Designing a minibinder for a ricin B lectin domain

The site on this ricin B lectin domain-containing protein from Dovyalis caffra posed a mixed chemical problem. A binder had to pair with exposed backbone, cover aromatic and aliphatic side chains, and accommodate the charged residues scattered among them. All structures and binding outcomes here were computed, and none was measured.

Target sequence: MDPVFYFKSVEDRSSTWFWSTVMVTAAWNMQPLESGATGLTVETNADALPLPMRIGWLNDYCLQANINIPWVEKCSTNRTKQKWALYEDGSIRPQNNQDMCLTSNSGKAERSIILIQTCSPGLSNQVWGIRGDGIIYLSPYNGLVMVVFYADPVYRQLILWPYNGNNSQKWKLML

Starting binder, 69 residues: MEPHKLDKEAHEKLSEAILKKYLSEEEREKFRNGEGVKVSASTARKLGSRLRRLNRLSKHKVDFEFIKA

Here is the predicted structure of the unmutated complex.
């Protein structure tokens, strides 16, 4: 039987008043929680790993890593090829081969083909941003976004293309 | 200039998706209001791990704590 915890938000933890309040409260209570860091700390080796995600397109398609070529395929929860790791360095890597990175083959150029290539430190063609409106782009944003070629998965090709606002240019991160 | 990988809206959508996996709508409202929501140690490990990993991808953070009941 596992112990129970209260889970709560702490919106003002970074403010000056928060630290003053916490110090005063701890002194008044005399008994802070005993070592919240003992078995209560949930930091594990898993915490060092990127959080795996699927990258959805329209309703039923997911970005899939096919060796060195990415394309969209019908989503399947059983396919590890449809899981991606988002790294702090801005790279987007196949979960099952994290030495490889989504790469714009011709840089920040219109119609540049997107491939999966060996990750190279400092290579700007492998540094991506993702916005909540659904666009995926090489950082910093220059008006070009990741799209499915002709908005048709039959071609099995992704490119950079000027943003036009269509839903076919929008992606959804799914856990 | 070093861009962040997820903007605020993307981070908020994903953090909400994580909370939905473990908490009911009522419990999420309690969490957002700063009220404590009872969770098992197993849930605390998974929920905390997912939120911490997500927070590394953005300037915006979900700040949270676990307090032994």
């Amino acid at each position: 039987m596992d112990p129970v915890f209260y889970f709560k938000s702490v919106e003002d933890r970074s403010s000056t008043w928060f630290w003053s309040t916490v110090m005063v409260t701890a002194a008044w209570n005399m008994q802070p929680l005993e070592s919240g860091a003992t078995g209560l700390t949930v930091e594990t080796n898993a915490d060092a790993l990127p959080l795996p995600m699927r990258i959805g397109w329209l309703n039923d398609y997911c970005l899939q890593a096919n060796i060195n070529i990415p394309w969209v395929e019908k989503c399947s929860t059983n396919r590890t090829k449809q899981k991606w790791a988002l790294y702090e360095d801005g790279s987007i890597r196949p979960q099952n081969n994290q030495d490889m990175c989504l790469t714009s083959n011709s840089g920040k150029a219109e119609r540049s083909i997107i491939l999966i290539q060996t990750c190279s430190p400092g290579l700007s063609n492998q540094v991506w941003g993702i916005r909540g409106d659904g666009i995926i782009y090489l950082s910093p944003y220059n008006g070009l976004v990741m799209v499915v070629f002709y908005a048709d998965p039959v071609y099995r090709q992704l490119i950079l293309w000027p943003y036009n606002g269509n839903n076919s240019q929008k992606w959804k991160l799914m856990l | 200039m070093e861009p962040h990988k997820l903007d605020k809206e993307a981070h908020e959508k994903l953090s909400e998706a994580i909370l939905k996996k473990y908490l009911s709508e009522e419990e999420r409202e309690k969490f957002r209001n700063g009220e404590g929501v009872k969770v098992s140690a197993s849930t605390a490990r998974k929920l905390g791990s997912r939120l911490r990993r997500l927070n590394r991808l953005s300037k915006h953070k979900v700040d949270f704590e676990f307090i032994k009941a």

The first round made Arg53Ile and Arg56Ala in the binder's third helix. Arg53 had lain against target Asp47 and Leu51, while Arg56 hydrogen-bonded to the Asp47 backbone and formed a salt bridge with target Glu88. The pair was computed to be strongly unfavorable, and no reliable bound arrangement emerged. Removing two positive charges beside acidic residues was a plausible cause, though neither edit was tested alone.

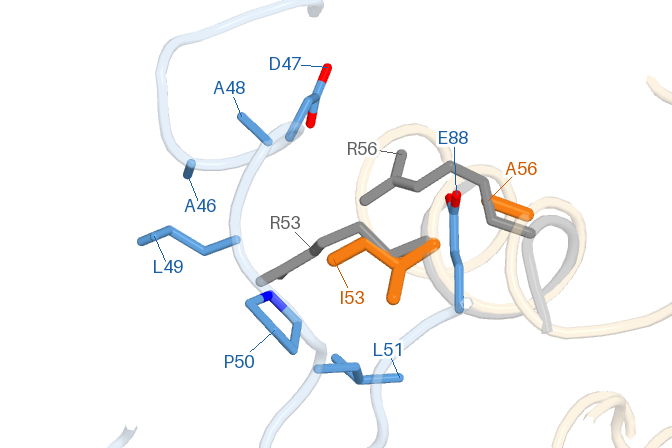
Arg53Ile and Arg56Ala overlaid on the earlier pose near target Asp47, Leu51 and Glu88, with old side chains gray, new ones orange and target residues blue. Dashes in these pictures mark polar contacts in a single prediction; the discussion ignores those that don't recur across predictions.

The second round combined Ala17Gln, in the first helix, with Ile67Thr, in the second strand. Ala17 had only grazed target Leu175, and Ile67 paired through its backbone with target Tyr6. This combination was computed to be favorable and became the best design so far. Gln17 hydrogen-bonded to the backbones of target Leu173 and Leu175, and Thr67 kept the strand pairing. The longer amide probably reached groups that alanine could not, but the two contributions were not separated.

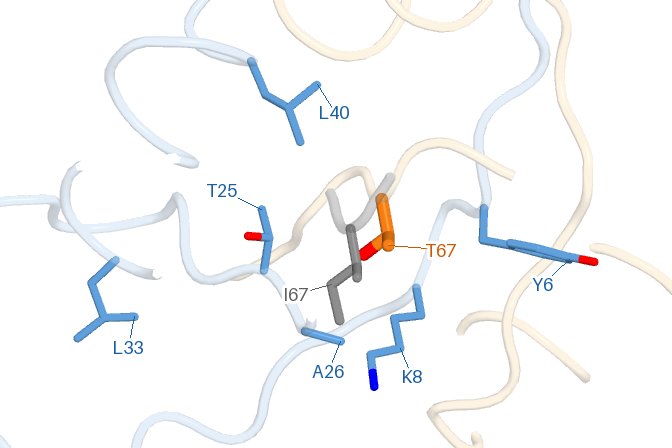
Ile67Thr near target Tyr6 and Lys8.

Next came Thr67Leu, at the residue paired with target Tyr6. The computed effect was neutral, and threonine stayed. Leucine preserved the pairing and touched target Pro32, while a backbone hydrogen bond between binder Phe31 and target Ser9 disappeared. The position seemed to work mainly through its backbone.

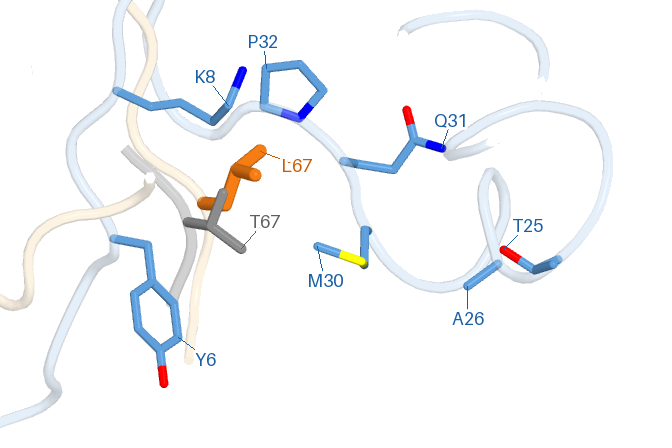
Thr67Leu near target Tyr6 and Pro32.

Round four made Glu35Met and Gly36Tyr in the loop before the first strand. Both original residues had brushed target Phe7 and Lys8, and Gly36 also Tyr6. Together the edits were computed to be unfavorable and were dropped. Met35 made only marginal contact, Tyr36 settled against target Tyr6 and Lys8, and the backbone bond from binder Phe31 to target Ser9 was lost. The loop may have needed glycine's flexibility, although the methionine could also have contributed.

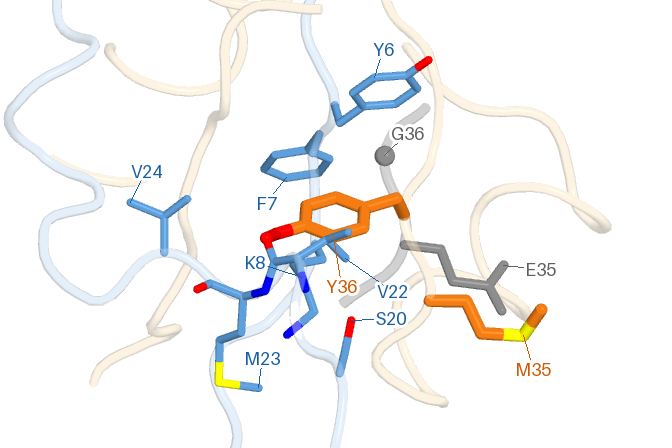
Gly36Tyr and Glu35Met near target Tyr6, Phe7 and Lys8.

Round five paired Leu14Gln with Lys38Glu. Leu14, in the first helix, had nestled among target Met53, Leu173 and Leu175, and Lys38, in the first strand, lay across target Val4 and Tyr6. The result was computed to be strongly unfavorable. The binder shifted, bringing Gln14 to target Leu49 and Leu51, with a hydrogen bond to the Leu51 backbone, and pulling binder Lys5 and Leu6 off target Ile130. Glu38 kept its neighbors. A polar amide likely suited the hydrophobic patch poorly, though the charge reversal could not be excluded as a cause.

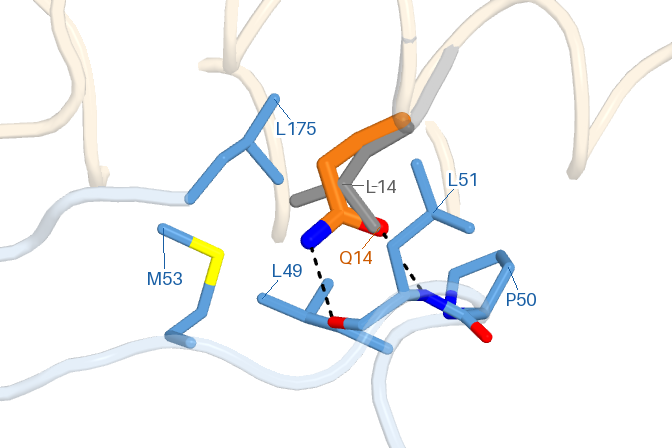
Leu14Gln near target Leu51, Met53 and Leu175, with the old binder overlaid on the new pose.

Asp63Asn followed, in the loop before the second strand. Asp63 had rested against target Val10 and bonded to its backbone, with its negative charge close to target Asp12. The edit was computed to be favorable and joined the best design so far. Asn63 retained both Val10 contacts. Being nearly the same shape but uncharged, it presumably relieved the repulsion.

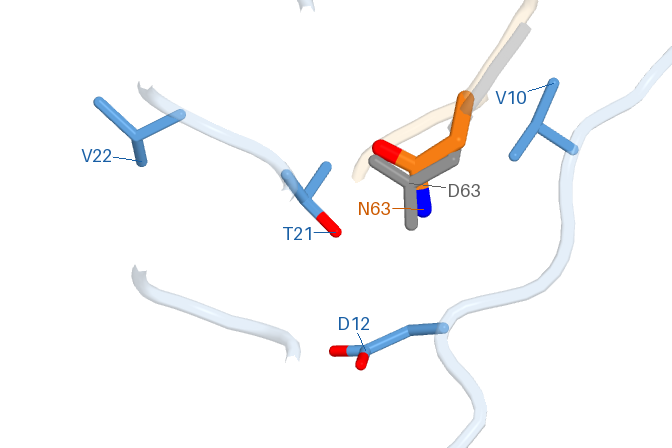
Asp63Asn near target Val10 and Asp12.

Round seven tried Glu9Pro in the first helix, where the glutamate had touched target Gly132. Predicted binding was essentially unchanged, so the edit was not kept. Proline only skimmed Gly132, and binder Lys38 lost touch with target Val4. Neither contact appeared to contribute much.

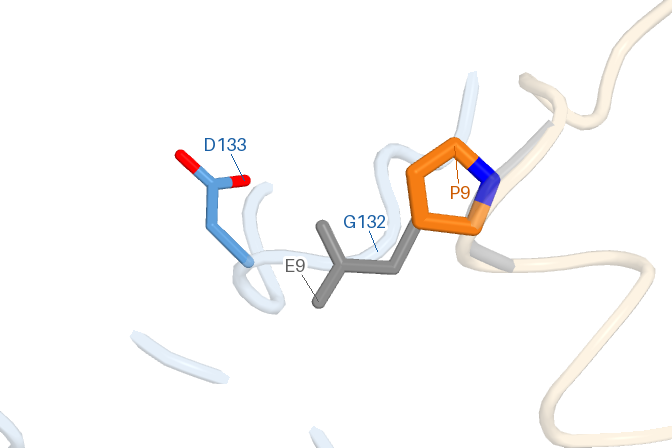
Glu9Pro near target Gly132 and Asp133.

Round eight made Glu2Thr in the N-terminal loop, where Glu2 had faint contact with target Glu88 and Ser139. This was computed to make no appreciable difference, and glutamate remained. Threonine had no lasting contact with the target, consistent with a position outside the working interface.

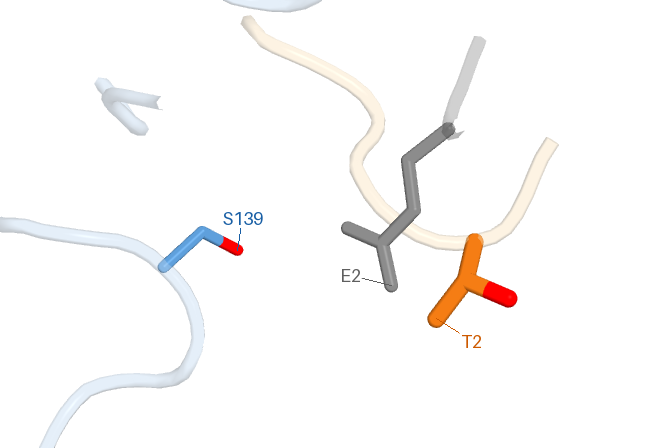
Glu2Thr near target Ser139.

Leu14Ala, in round nine, shortened the side chain that sat among target Met53, Leu173 and Leu175. It was computed to be strongly unfavorable, leaving no dependable model of the complex. Alanine is nonpolar but probably too small to fill that space. Taken with the glutamine variant, this suggested a need for both bulk and hydrophobicity.

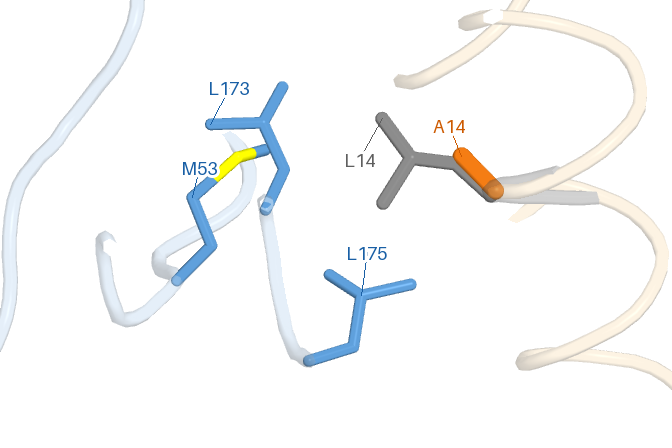
Leu14Ala overlaid on the earlier pose near target Met53, Leu173 and Leu175.

Round ten combined Ile18Glu with Glu35Lys. Ile18, in the first helix, had leaned on target Leu175, and Glu35 had grazed target Phe7 and Lys8. These edits were computed to be strongly unfavorable. Both new residues kept the same neighbors, and binder Lys5 and Leu54 even gained contacts with target Asp89 and Leu175, respectively, so contacts alone did not explain the loss. Placing a carboxylate against leucine, or a lysine near Lys8, may have been costly.

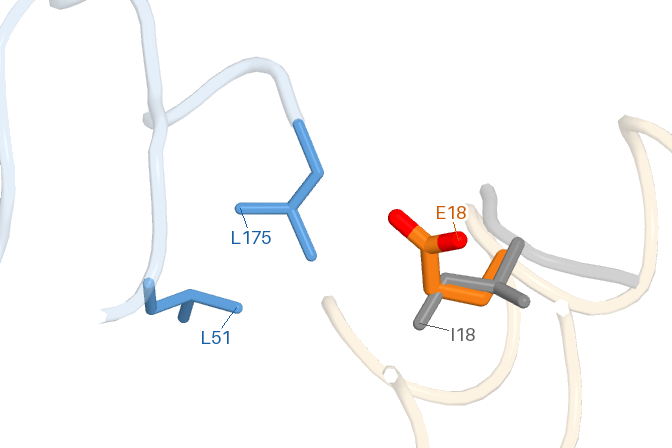
Ile18Glu near target Leu51 and Leu175.

Round eleven changed the binder's C-terminal residue with Ala69Asn. Alanine had bonded to the backbone of target Val4 and fitted against Val4 and Tyr6. Computed binding changed in a strongly unfavorable direction. Asn69 kept the backbone bond but lost the snug contacts, and the binder moved on the target. A larger, polar side chain apparently fitted this nonpolar spot badly.

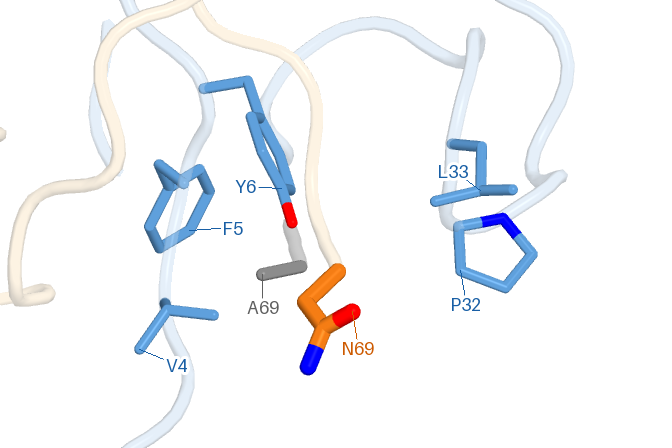
Ala69Asn near target Val4 and Tyr6.

Arg53Trp and Phe64His made up round twelve. Arg53 had contacted target Asp47 and Leu51, and Phe64, in the second strand, had contacted target Phe7. The pair was computed to be strongly unfavorable, and the binder could not be placed with confidence. Tryptophan removed a positive charge near Asp47, while histidine put a more polar ring beside Phe7. Either might have been responsible.

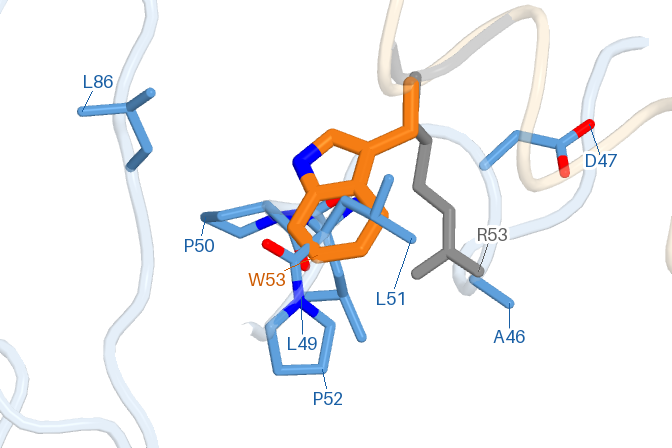
Arg53Trp overlaid on the earlier pose near target Asp47 and Leu51.

Round thirteen made Phe66Glu in the second strand, where the ring had lain against target Phe5 and Phe7. Here the outcome was computed to be strongly unfavorable, with no credible binding geometry. The edit probably broke up an aromatic cluster and demanded burial of a charge, which is expensive away from water.

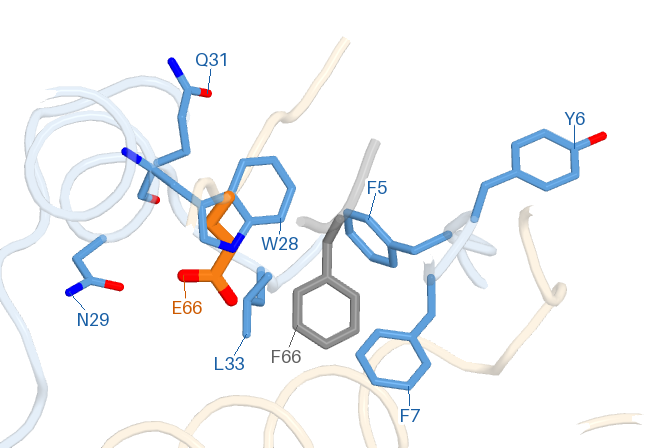
Phe66Glu overlaid on the earlier pose near target Phe5 and Phe7.

Phe64Tyr came next, adding a hydroxyl to the ring beside target Phe7. Its computed effect was negligible, and phenylalanine was retained. Tyr64 kept the Phe7 contact and reached target Leu33, while binder Phe66 picked up target Leu40. Preserving the six-membered ring seemed sufficient, and the extra contacts brought no clear predicted gain.

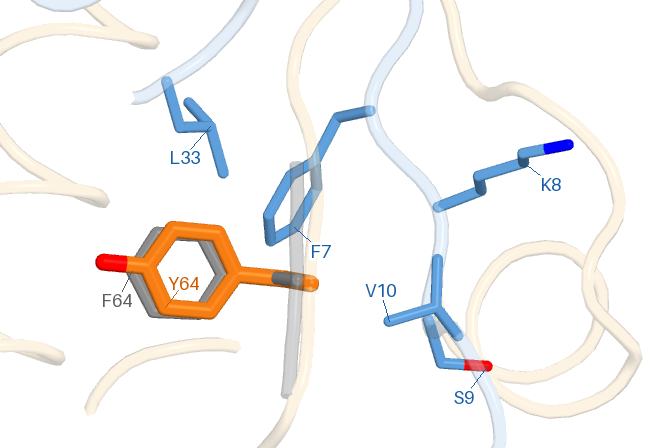
Phe64Tyr near target Phe7 and Leu33.

Round fifteen made Lys5Ile in the N-terminal loop. Lys5 had touched target Gly90 and bonded through its backbone to target Ile130. The edit was computed to be favorable and was kept. Ile5 preserved the backbone bond and tucked among target Leu86, Gly90, Ile92 and Ile130, although binder Leu57 lost contact with target Glu88. A branched hydrocarbon likely filled this greasy recess better than a flexible, charged lysine.

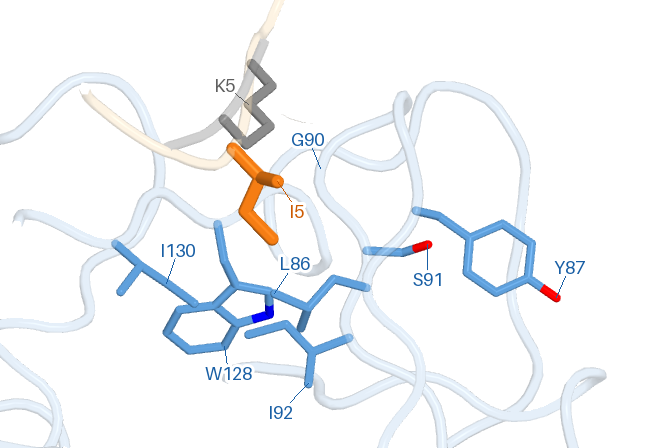
Lys5Ile near target Leu86, Gly90, Ile92 and Ile130.

The best design overall carried Lys5Ile, Ala17Gln, Asp63Asn and Ile67Thr. Its interface was confidently modelled, and its predicted binding was far better than that of the starting binder.

Final binder: MEPHILDKEAHEKLSEQILKKYLSEEEREKFRNGEGVKVSASTARKLGSRLRRLNRLSKHKVNFEFTKA

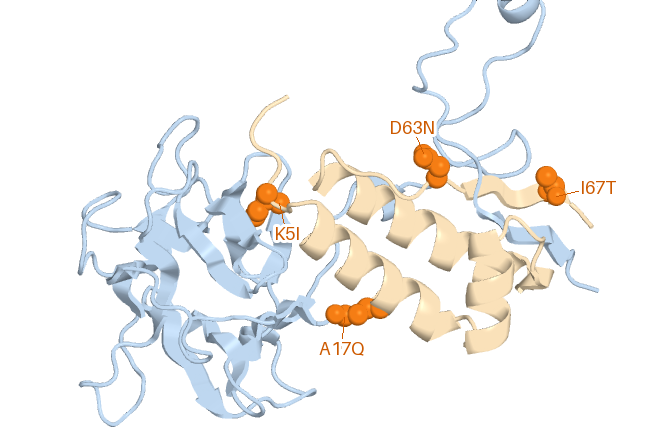
The final complex, with the target pale blue, the binder pale orange and side chains that differ from the start as orange spheres.

The predictions favored a binder whose two strands and adjoining residues paired with the target backbone from Pro3 to Val10, with nonpolar side chains covering the hydrophobic patches. On the binder, that meant Phe66 against target Phe5 and Phe7, phenylalanine or tyrosine at 64, a small Ala69 beside target Val4 and Tyr6, a full-sized Leu14 among target Met53, Leu173 and Leu175, and Ile5 in the recess by target Ile92. Among polar positions, they favored neutral Asn63 near target Asp12. Evidence from paired edits also supported Gln17 reaching the target backbone, Arg53 and Arg56 facing target Asp47 and Glu88, and keeping Ile18 and Gly36. Binder positions 2, 9 and 67 tolerated the substitutions tried. The changes to avoid, by these predictions, were shrinking a hydrophobic anchor, putting polar or charged groups against nonpolar surface, and leaving like charges close together.